Mutations in an antibody Fv designed against YhcF

The target was YhcF, a GntR-family transcriptional regulator from Eubacteriales: MEFRTDIPIYRQIATSIKEQIASGCLHPGDKLLSVREYSVFYEVSALTIQRAMQLLDREGVIHSQKGVGSFVKDGAGEIVKKDMVARLVKEFVTSMKNTGASKDEIMKLVEREAGEQEYDGT

The starting Fv, numbered sequentially along each chain, was: VH: QVQLKESGPGILQPSQTLSLTCSFSGFSLFFFLLTQSWIRQPSGKGLEWLAHIFVFYSEQYNPSLKSRLKISKDTSNNQVFLKITSVDTADTATYYCVQGTMEYWGQGTSVTVSS VL: DIVLTQSPGSLAVSLGQRATISCRASESLFSIRFRFRHWYQQKPGQPPKLLIYRVSKRASGIPDRFSGSGSRTDFTLTINPVEADDVATYYCQQSLLGLITFGAGTKLEIK

Computed backbone of the complex, before any changes:
């Protein structure tokens, strides 16, 4: 995996794991790799992996069972979906501000598009 | 339904950069929420995965080709791109754009690197 | 590096009979429980289609004459009974956290 230099590596690893849940590479109830295995896979220190796993645990994405390992929580899919939506909205707003759009202009555009577009049923 | 259409140059010379585009017809929430990938298949041969771009724009590459590959995504135009640098005849294949957990495939675009 | 060794390379089977296709994943530092294994069908002129995911689960719309099984690094696709529509090339595939490897493929033909 290629890491960006402007974002802490442990956060990028946590994002990568959430993306694997969102993509269906990992399902609720699946056992995650160990800290050692993730350290080999991502080519980072065990401390960096531990920080990423702690973040995922605090976010409710994973749960650890002492002596067994870490697992994807049943509610992880909904948490990841909310995180994806929040990041998409933030990226959209940032892009619009960079073009010089005011808050009122952004809100009017969203209102118009939400009224015109059909959403699929998923 | 989501429709995926690949486009590319058809024919290249060795040492050039191959640029591929995957276009998604119409607006689809799935473009924003699903992983996009590239897979290739030389004529009469097997499948080779090239790259993923994930929903938060994390990039993942086939390790054997990583130094030559770049995947990117343009949400404004509903497009995903793949670049392969320094092509040779081994890069001659059909290139597929793929979405989701390998469920949605384009029809493929044929690329020939003539020697 | 993960290598998938798929056998046989081609297979000719009479209509109504059983076809069995085997795949072996090379040994890895990563436990087999994290290495998800799948099967795809590809008919001439078409992109591949998912048949079996996670060793034994049929994809949506796949008839129950397609089944998968496996133990550790060895996994198989079984087609029983074989029908004329099953003429295709079949690929095994492994996924490890998005890293994807395909087998070389097996052409199935009717005798």
């Amino acid at each position: 995996m290629e890491f960006r230099t402007d974002i802490p590596i442990y956060r990028q690893i946590a994002t990568s794991i959430k993306e694997q849940i969102a993509s269906g590479c990992l399902h609720p109830g699946d056992k995650l790799l160990s800290v050692r295995e993730y350290s080999v896979f991502y080519e980072v220190s065990a401390l960096t992996i531990q920080r990423a796993m702690q973040l995922l645990d605090r976010e409710g994405v994973i749960h650890s069972q002492k002596g067994v390992g870490s697992f994807v929580k049943d509610g992880a899919g909904e948490i990841v979906k909310k995180d994806m939506v929040a990041r998409l909205v933030k990226e959209f707003v940032t892009s619009m501000k960079n073009t010089g759009a005011s808050k009122d202009e952004i809100m009017k555009l969203v209102e118009r598009e939400a009224g015109e577009q059909e959403y699929d049923g998923t | 339904q989501v429709q995926l259409k690949e486009s590319g140059p058809g024919i290249l010379q060795p040492s050039q950069t191959l640029s591929l585009t995957c276009s998604f017809s119409g607006f689809s929430l799935f473009f924003f929420l699903l992983t996009q990938s590239w897979i290739r298949q030389p004529s009469g041969k097997g499948l080779e995965w090239l790259a993923h771009i994930f929903v938060f724009y994390s990039e993942q590459y086939n390790p054997s080709l990583k130094s030559r590959l770049k995947i990117s995504k343009d949400t404004s135009n509903n497009q995903v791109f793949l670049k392969i640098t320094s092509v040779d005849t081994a890069d001659t294949a059909t290139y597929y754009c793929v979405q989701g957990t390998m469920e949605y495939w384009g029809q493929g675009t044929s690329v020939t690197v003539s020697s | 590096d993960i290598v998938l060794t798929q056998s046989p390379g081609s297979l000719a089977v009479s209509l109504g009979q059983r076809a069995t296709i085997s795949c072996r994943a090379s040994e890895s530092l990563f436990s087999i429980r994290f290495r998800f294994r799948h099967w795809y069908q590809q008919k001439p002129g078409q992109p591949p289609k998912l048949l079996i995911y996670r060793v034994s689960k049929r994809a949506s719309g796949i008839p129950d004459r397609f089944s998968g099984s496996g133990s550790r690094t060895d996994f198989t696709l079984t087609i029983n009974p074989v029908e004329a529509d099953d003429v295709a090339t079949y690929y095994c595939q492994q996924s490890l956290l998005g890293l994807i490897t395909f087998g070389a493929g097996t052409k199935l033909e009717i005798k």

At the site, the heavy chain covered target Glu19, Met84 and Leu88. The light chain lay across a largely hydrophobic patch of Leu33, Val40 and Phe41, reaching the loop from Cys25 to Leu32. All structures and outcomes here were computed, not measured. Each mutant was compared with the baseline, the best design up to that point.

Heavy V55F + light F34R scored far below the starting design. Heavy Val55 had rested on target Met84, and light Phe34 on target Lys31, Leu32 and Leu33. No reliable pose emerged to show what the enlarged or newly charged side chain did.

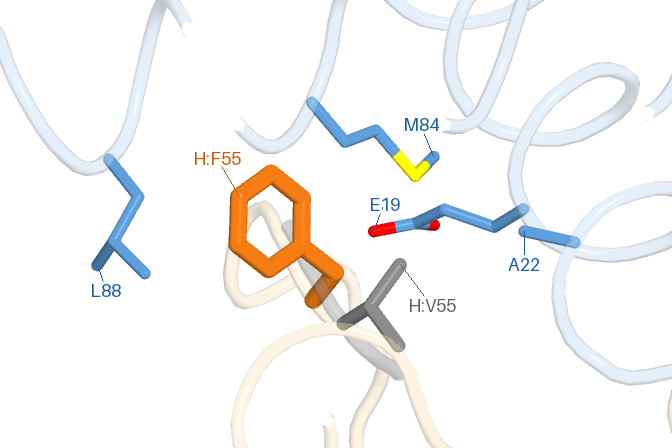
Heavy V55F near target Glu19, Met84 and Leu88, with the old side chain gray, the new one orange and target residues blue. These views use one predicted model apiece and draw its polar contacts as dashes; the text counts only contacts that most of the models share.

Heavy F31L + Q60F raised predicted affinity and became the baseline. Heavy position 31 had no stable contact in either form. Heavy Gln60 had only grazed target Phe41, whereas Phe60 packed against it and Met1. An aromatic ring plausibly suited these nonpolar neighbors better than an amide, although it was not tested alone.

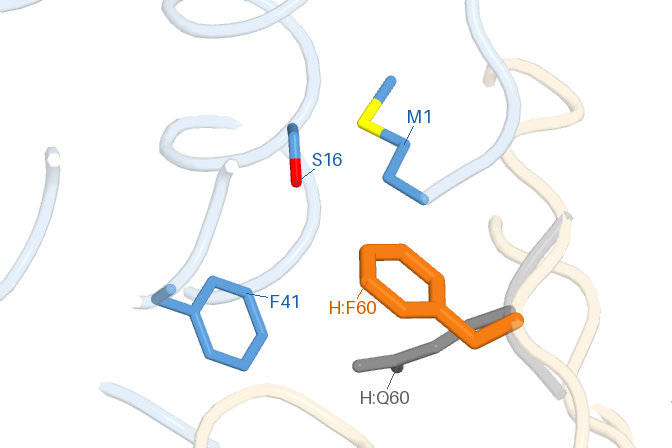
Heavy Q60F with target Met1, Ser16 and Phe41.

Heavy Y61M + T101S + light R54G scored below the baseline and gave no dependable pose. Heavy Tyr61 had brushed target Glu2, and heavy Thr101 had rested on Gly24. Light Arg54 had paired with target Asp30, packed against His27 and hydrogen-bonded to the Cys25 backbone. Glycine could supply none of this, making it a likely contributor.

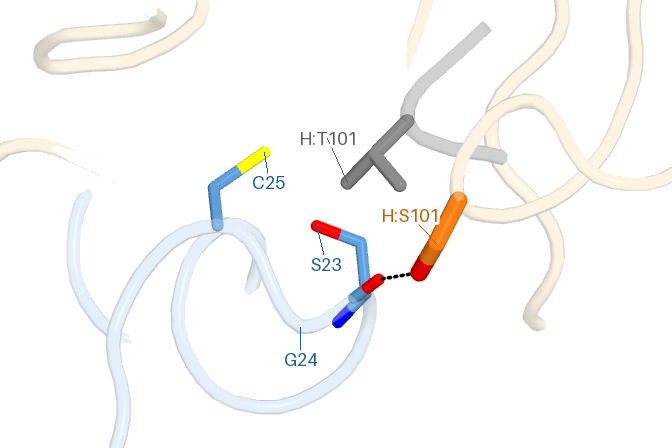
Heavy T101S with target Ser23, Gly24 and Cys25.

With heavy F27Y + F60M + light F30M, predicted affinity was far lower, and the complex could not be modelled confidently. Heavy Phe27 had made no lasting contact, but the other mutations removed two rings from target Phe41. Light Phe30 had also covered target Leu33, Glu37 and Val40. Flexible methionines may have been poor substitutes on this surface.

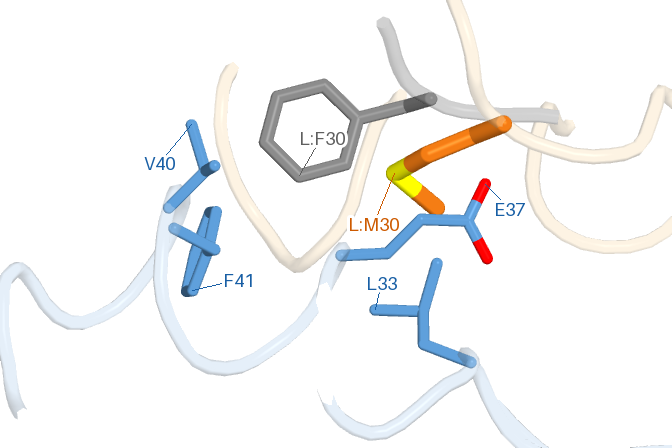
Light F30M, laid onto the baseline pose, with target Leu33, Glu37, Val40 and Phe41.

Light F34L scored level with the baseline and was not retained. Leucine touched target Lys31, Leu32 and Leu33 just as phenylalanine had, suggesting that the ring was dispensable.

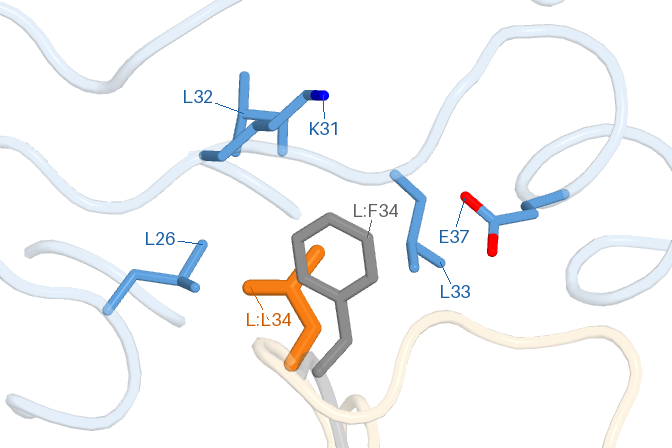
Light F34L with target Lys31, Leu32 and Leu33.

Heavy G26Q + F60W + light F34Y also left predicted affinity about unchanged. Heavy position 26 stayed out of contact, heavy Trp60 additionally reached target Tyr42, and light Tyr34 added a hydrogen bond to the target Leu32 backbone. Heavy Phe54 lost target Gln20 and Ser23, perhaps offsetting these gains.

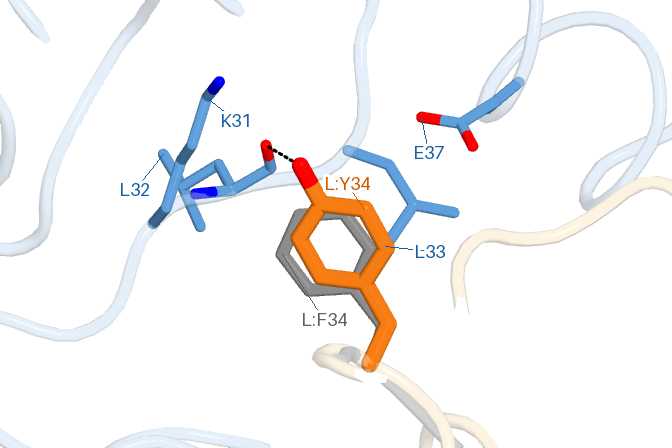
Light F34Y with target Lys31, Leu32, Leu33 and Glu37.

Heavy F32D + T101H + light L97S scored above the baseline and replaced it. Heavy Asp32 gave up the phenylalanine's contact with target Leu88, and heavy His101 only skimmed target Ser23 and Gly24. Light Leu97 had touched target Gln20, Leu33, Tyr38 and Phe41, of which serine kept only Phe41. The reduced packing did not explain the gain, and no mutation could be credited individually.

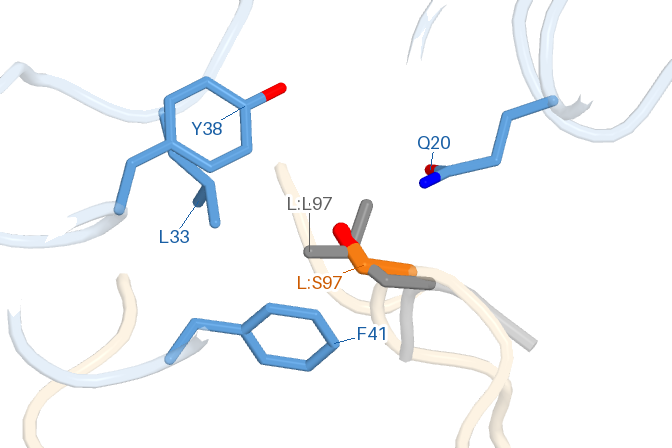
Light L97S with target Gln20, Leu33, Tyr38 and Phe41.

Predicted affinity was much lower for light R54Q + L96K + S97W, which had no trustworthy pose. Glutamine removed the charge that paired with target Asp30. Light Leu96 had lightly touched target Leu33 and Phe41, and light Ser97 had sat against Phe41. A lysine and a bulky indole may both have fitted this nonpolar patch badly.

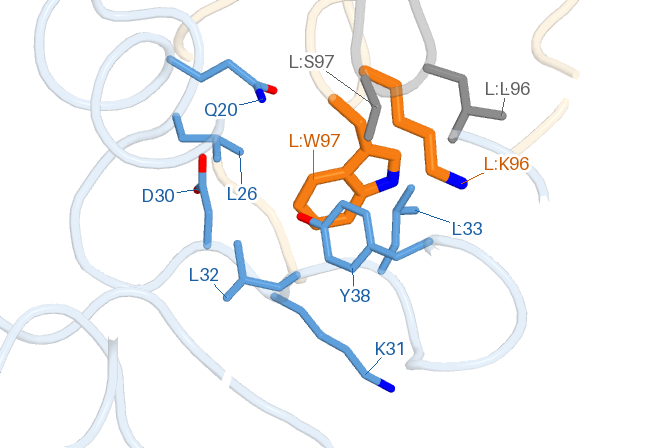
Light S97W + L96K with target Gln20, Leu26, Asp30, Leu33 and Tyr38.

Light F34R alone gave higher predicted affinity and was carried forward. The phenylalanine had lain against target Lys31, Leu32, Leu33 and Glu37, yet arginine made no persistent contact, so the gain had no evident structural explanation. The result did suggest that the earlier drop with heavy V55F came from that mutation or from the combination.

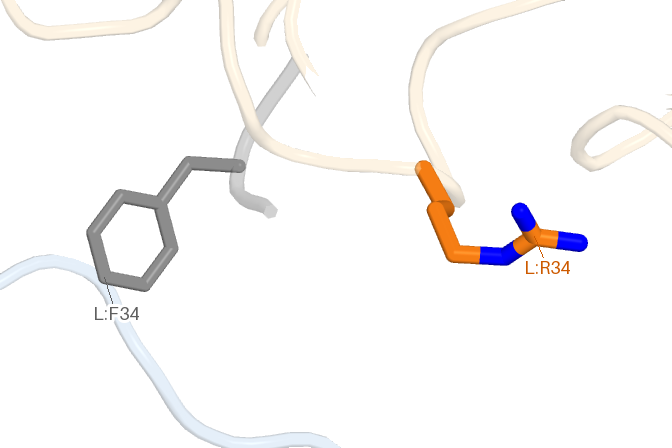
Light F34R, with the old binder laid onto the new pose and no target residue close enough to draw.

Heavy F56L + E59K scored above that baseline and succeeded it. Heavy Leu56 kept target Thr15, Glu19, Met84 and Arg87, exchanging Val80 and Asp83 for Leu88, and its backbone still bonded to Glu19. Heavy position 59 kept its backbone hydrogen bond with target Glu2, while heavy Lys66 lost its salt bridge to that residue. Leucine may have fitted the helices better, or lysine may have relieved repulsion near Glu2.

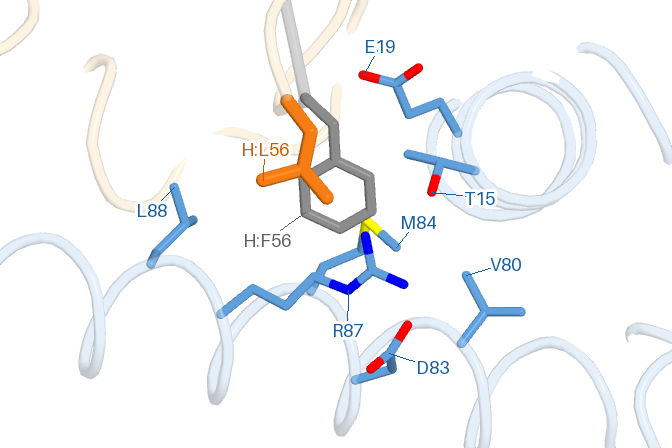
Heavy F56L with target Thr15, Glu19, Met84, Arg87 and Leu88.

Heavy T35L + light G98L made little difference to predicted affinity and was set aside. Heavy Thr35 had grazed target Ser23, and light Gly98 had lacked stable contacts. Both leucines reached target Cys25, and the light one also met Gln20 and Phe41. Possibly in exchange, light Leu29 left target Val40, and light Ser97 lost the hydrogen bond to target Gln20 that it made in the baseline.

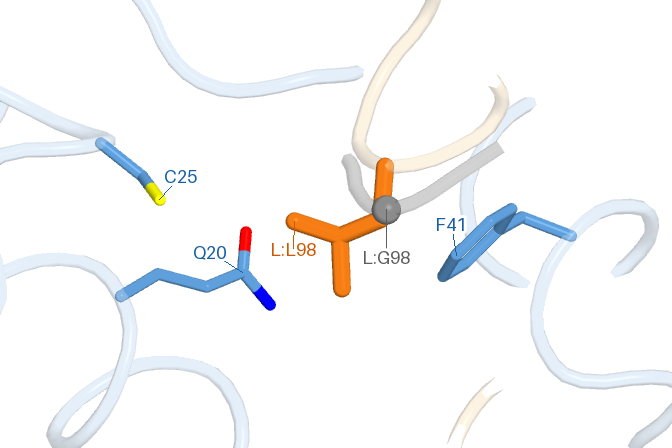
Light G98L with target Gln20, Cys25 and Phe41.

Light L29V + I32Y likewise scored about even with the baseline. Light Leu29 had packed against target Glu37 and Val40, but the shorter valine only brushed Glu37. Light position 32 stayed clear of the target. Light Arg34 gained a hydrogen bond to the target Lys31 backbone, and heavy Lys59 lost its bond to target Glu2.

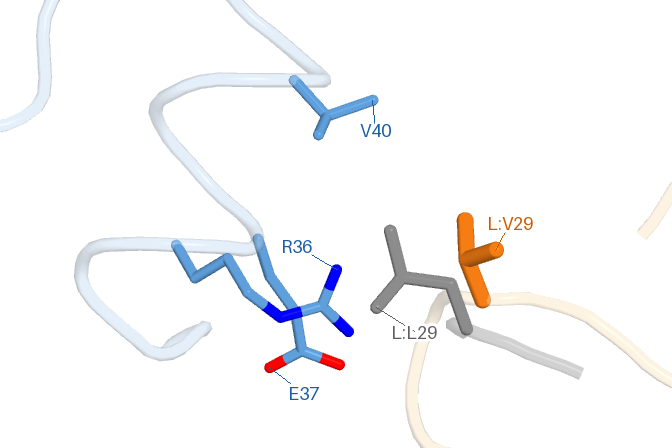
Light L29V with target Arg36, Glu37 and Val40.

For light I32Y + S97L, predicted affinity was lower. Light Tyr32 again made no stable contact. Light Leu97 regained packing with target Gln20, Leu33 and Tyr38 but could not replace the serine's hydrogen bond to Gln20, and heavy Leu34 lost target Ser23. Since I32Y had been tolerated in the preceding mutant, S97L was the likelier cause.

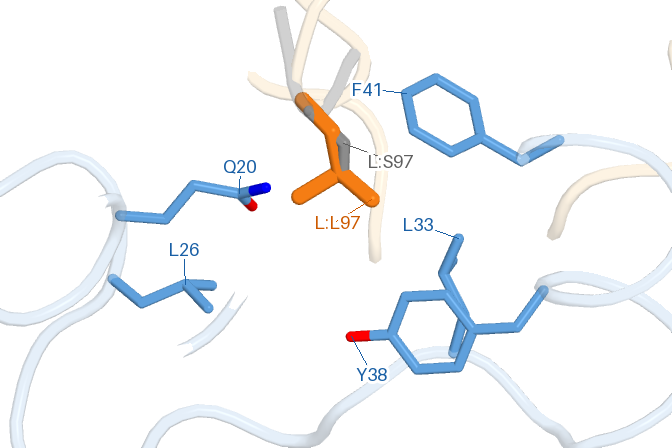
Light S97L with target Gln20, Leu33, Tyr38 and Phe41.

Heavy V55F + light I32Y scored below the baseline. Heavy Phe55 touched target Met84 as valine had, and light Tyr32 remained out of contact. However, heavy Leu33 lost target Met84, heavy Leu56 lost Leu88, and light Ser97 lost its bond to Gln20. The ring may have crowded its neighbors off the helix, consistent with the lower score of the other mutant carrying it.

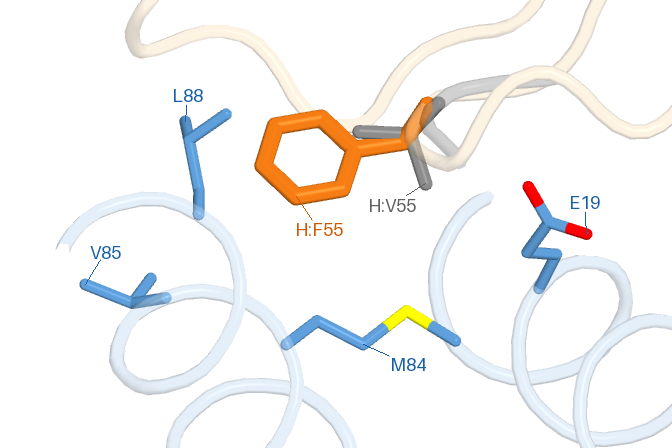
Heavy V55F with target Glu19, Met84, Val85 and Leu88.

Heavy Q36V + light S95D + S97L scored on a par with the baseline and was not adopted. Heavy position 36 had no lasting contact either way, and light Asp95 newly grazed target Cys25. Light Leu97 traded the hydrogen bond for packing with target Gln20, Leu26 and Leu33, while heavy-chain contacts shifted. Any cost of leucine here apparently depended on the accompanying mutations.

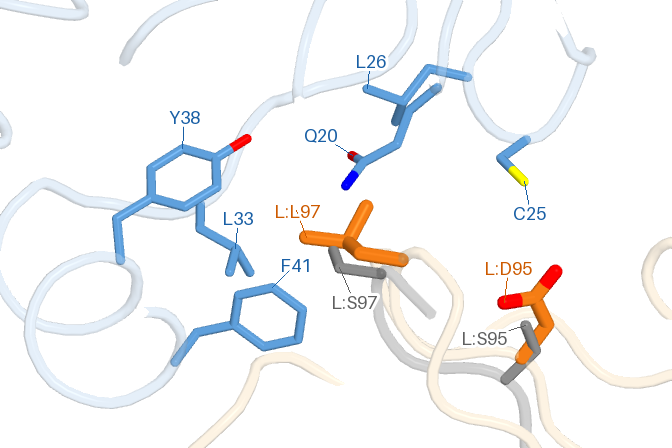
Light S97L + S95D with target Gln20, Cys25, Leu26, Leu33 and Phe41.

Heavy Y61S + light F30M lowered predicted affinity. Heavy Ser61 lost the tyrosine's faint contact with target Glu2, and heavy Lys59 lost its backbone bond there. Light Met30 kept target Glu37 but gave up Leu33 and Val40. Both mutants containing F30M thus scored lower, suggesting that this patch preferred a broad ring, though the mutation was never isolated.

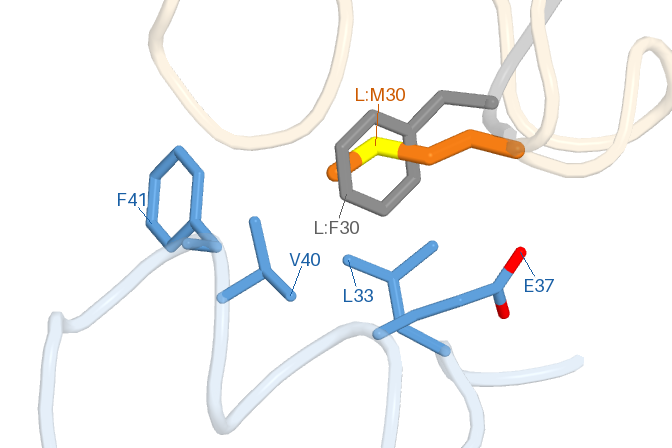
Light F30M with target Leu33, Glu37, Val40 and Phe41.

Heavy F54R + light R35N scored far below the baseline. Heavy Arg54 still lay against target Glu19 and Gln20, but no salt bridge appeared to repay placing a charge there. Light Asn35 lost the arginine's hydrogen bond to the target Lys31 backbone. Heavy His101 also lost a bond to the target Cys25 backbone, and light Leu29 left target Val40. Either mutation could have loosened the interface.

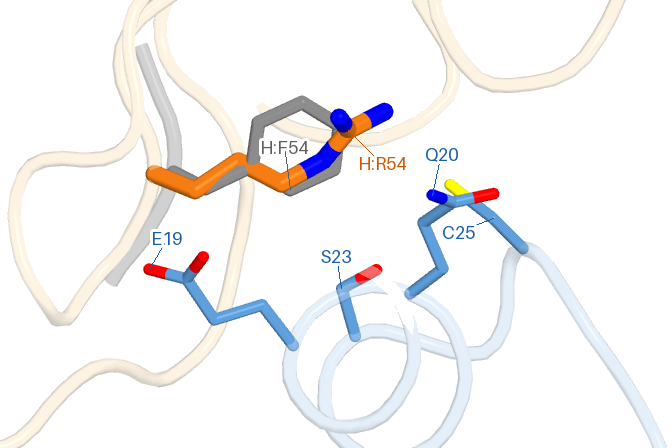
Heavy F54R with target Glu19, Gln20, Ser23 and Cys25.

The best design carried heavy F31L + F32D + F56L + E59K + Q60F + T101H and light F34R + L97S. It scored far above the start, with a confidently predicted interface, and its sequence was: VH: QVQLKESGPGILQPSQTLSLTCSFSGFSLFLDLLTQSWIRQPSGKGLEWLAHIFVLYSKFYNPSLKSRLKISKDTSNNQVFLKITSVDTADTATYYCVQGHMEYWGQGTSVTVSS VL: DIVLTQSPGSLAVSLGQRATISCRASESLFSIRRRFRHWYQQKPGQPPKLLIYRVSKRASGIPDRFSGSGSRTDFTLTINPVEADDVATYYCQQSLSGLITFGAGTKLEIK

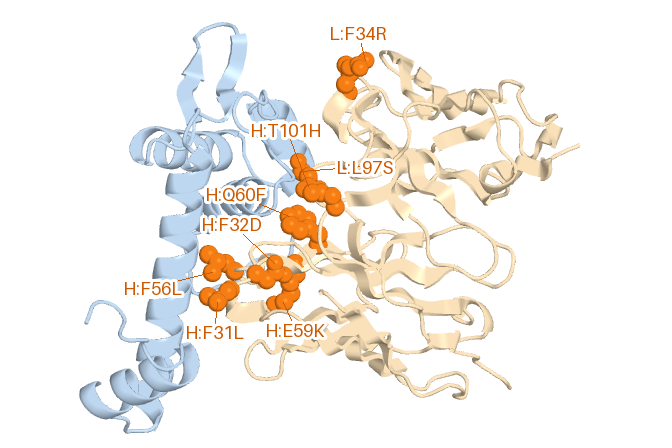
The final complex, with the target pale blue, the binder pale orange and side chains that differ from the start as orange spheres.

Overall, the predictions favored aromatic rings at heavy 60, against target Met1, Phe41 and Tyr42, and at light 30, against Leu33 and Val40. They favored aliphatic side chains at heavy 55 and 56 on target Met84 and Leu88, and phenylalanine at heavy 54 beside Glu19 and Gln20. The heavy 56 to 58 segment held target Glu19 through hydrogen bonds.

Along the target's Ser23 to Leu32 stretch, the favored partners were polar: heavy His101 and light Arg33 and Arg35 bonded to its backbone, and light Arg54 paired with Asp30. A small hydroxyl at light 97 suited target Gln20, and arginine was preferred at light 34 for reasons the contacts did not reveal. Most of these preferences were inferred from combined mutations. The predictions argued against a bulky ring at heavy 55, methionine at light 30, removing the charge at light 54, and changing heavy Phe54 and light Arg35 together. Added contacts did not reliably raise predicted affinity, particularly when existing ones were displaced.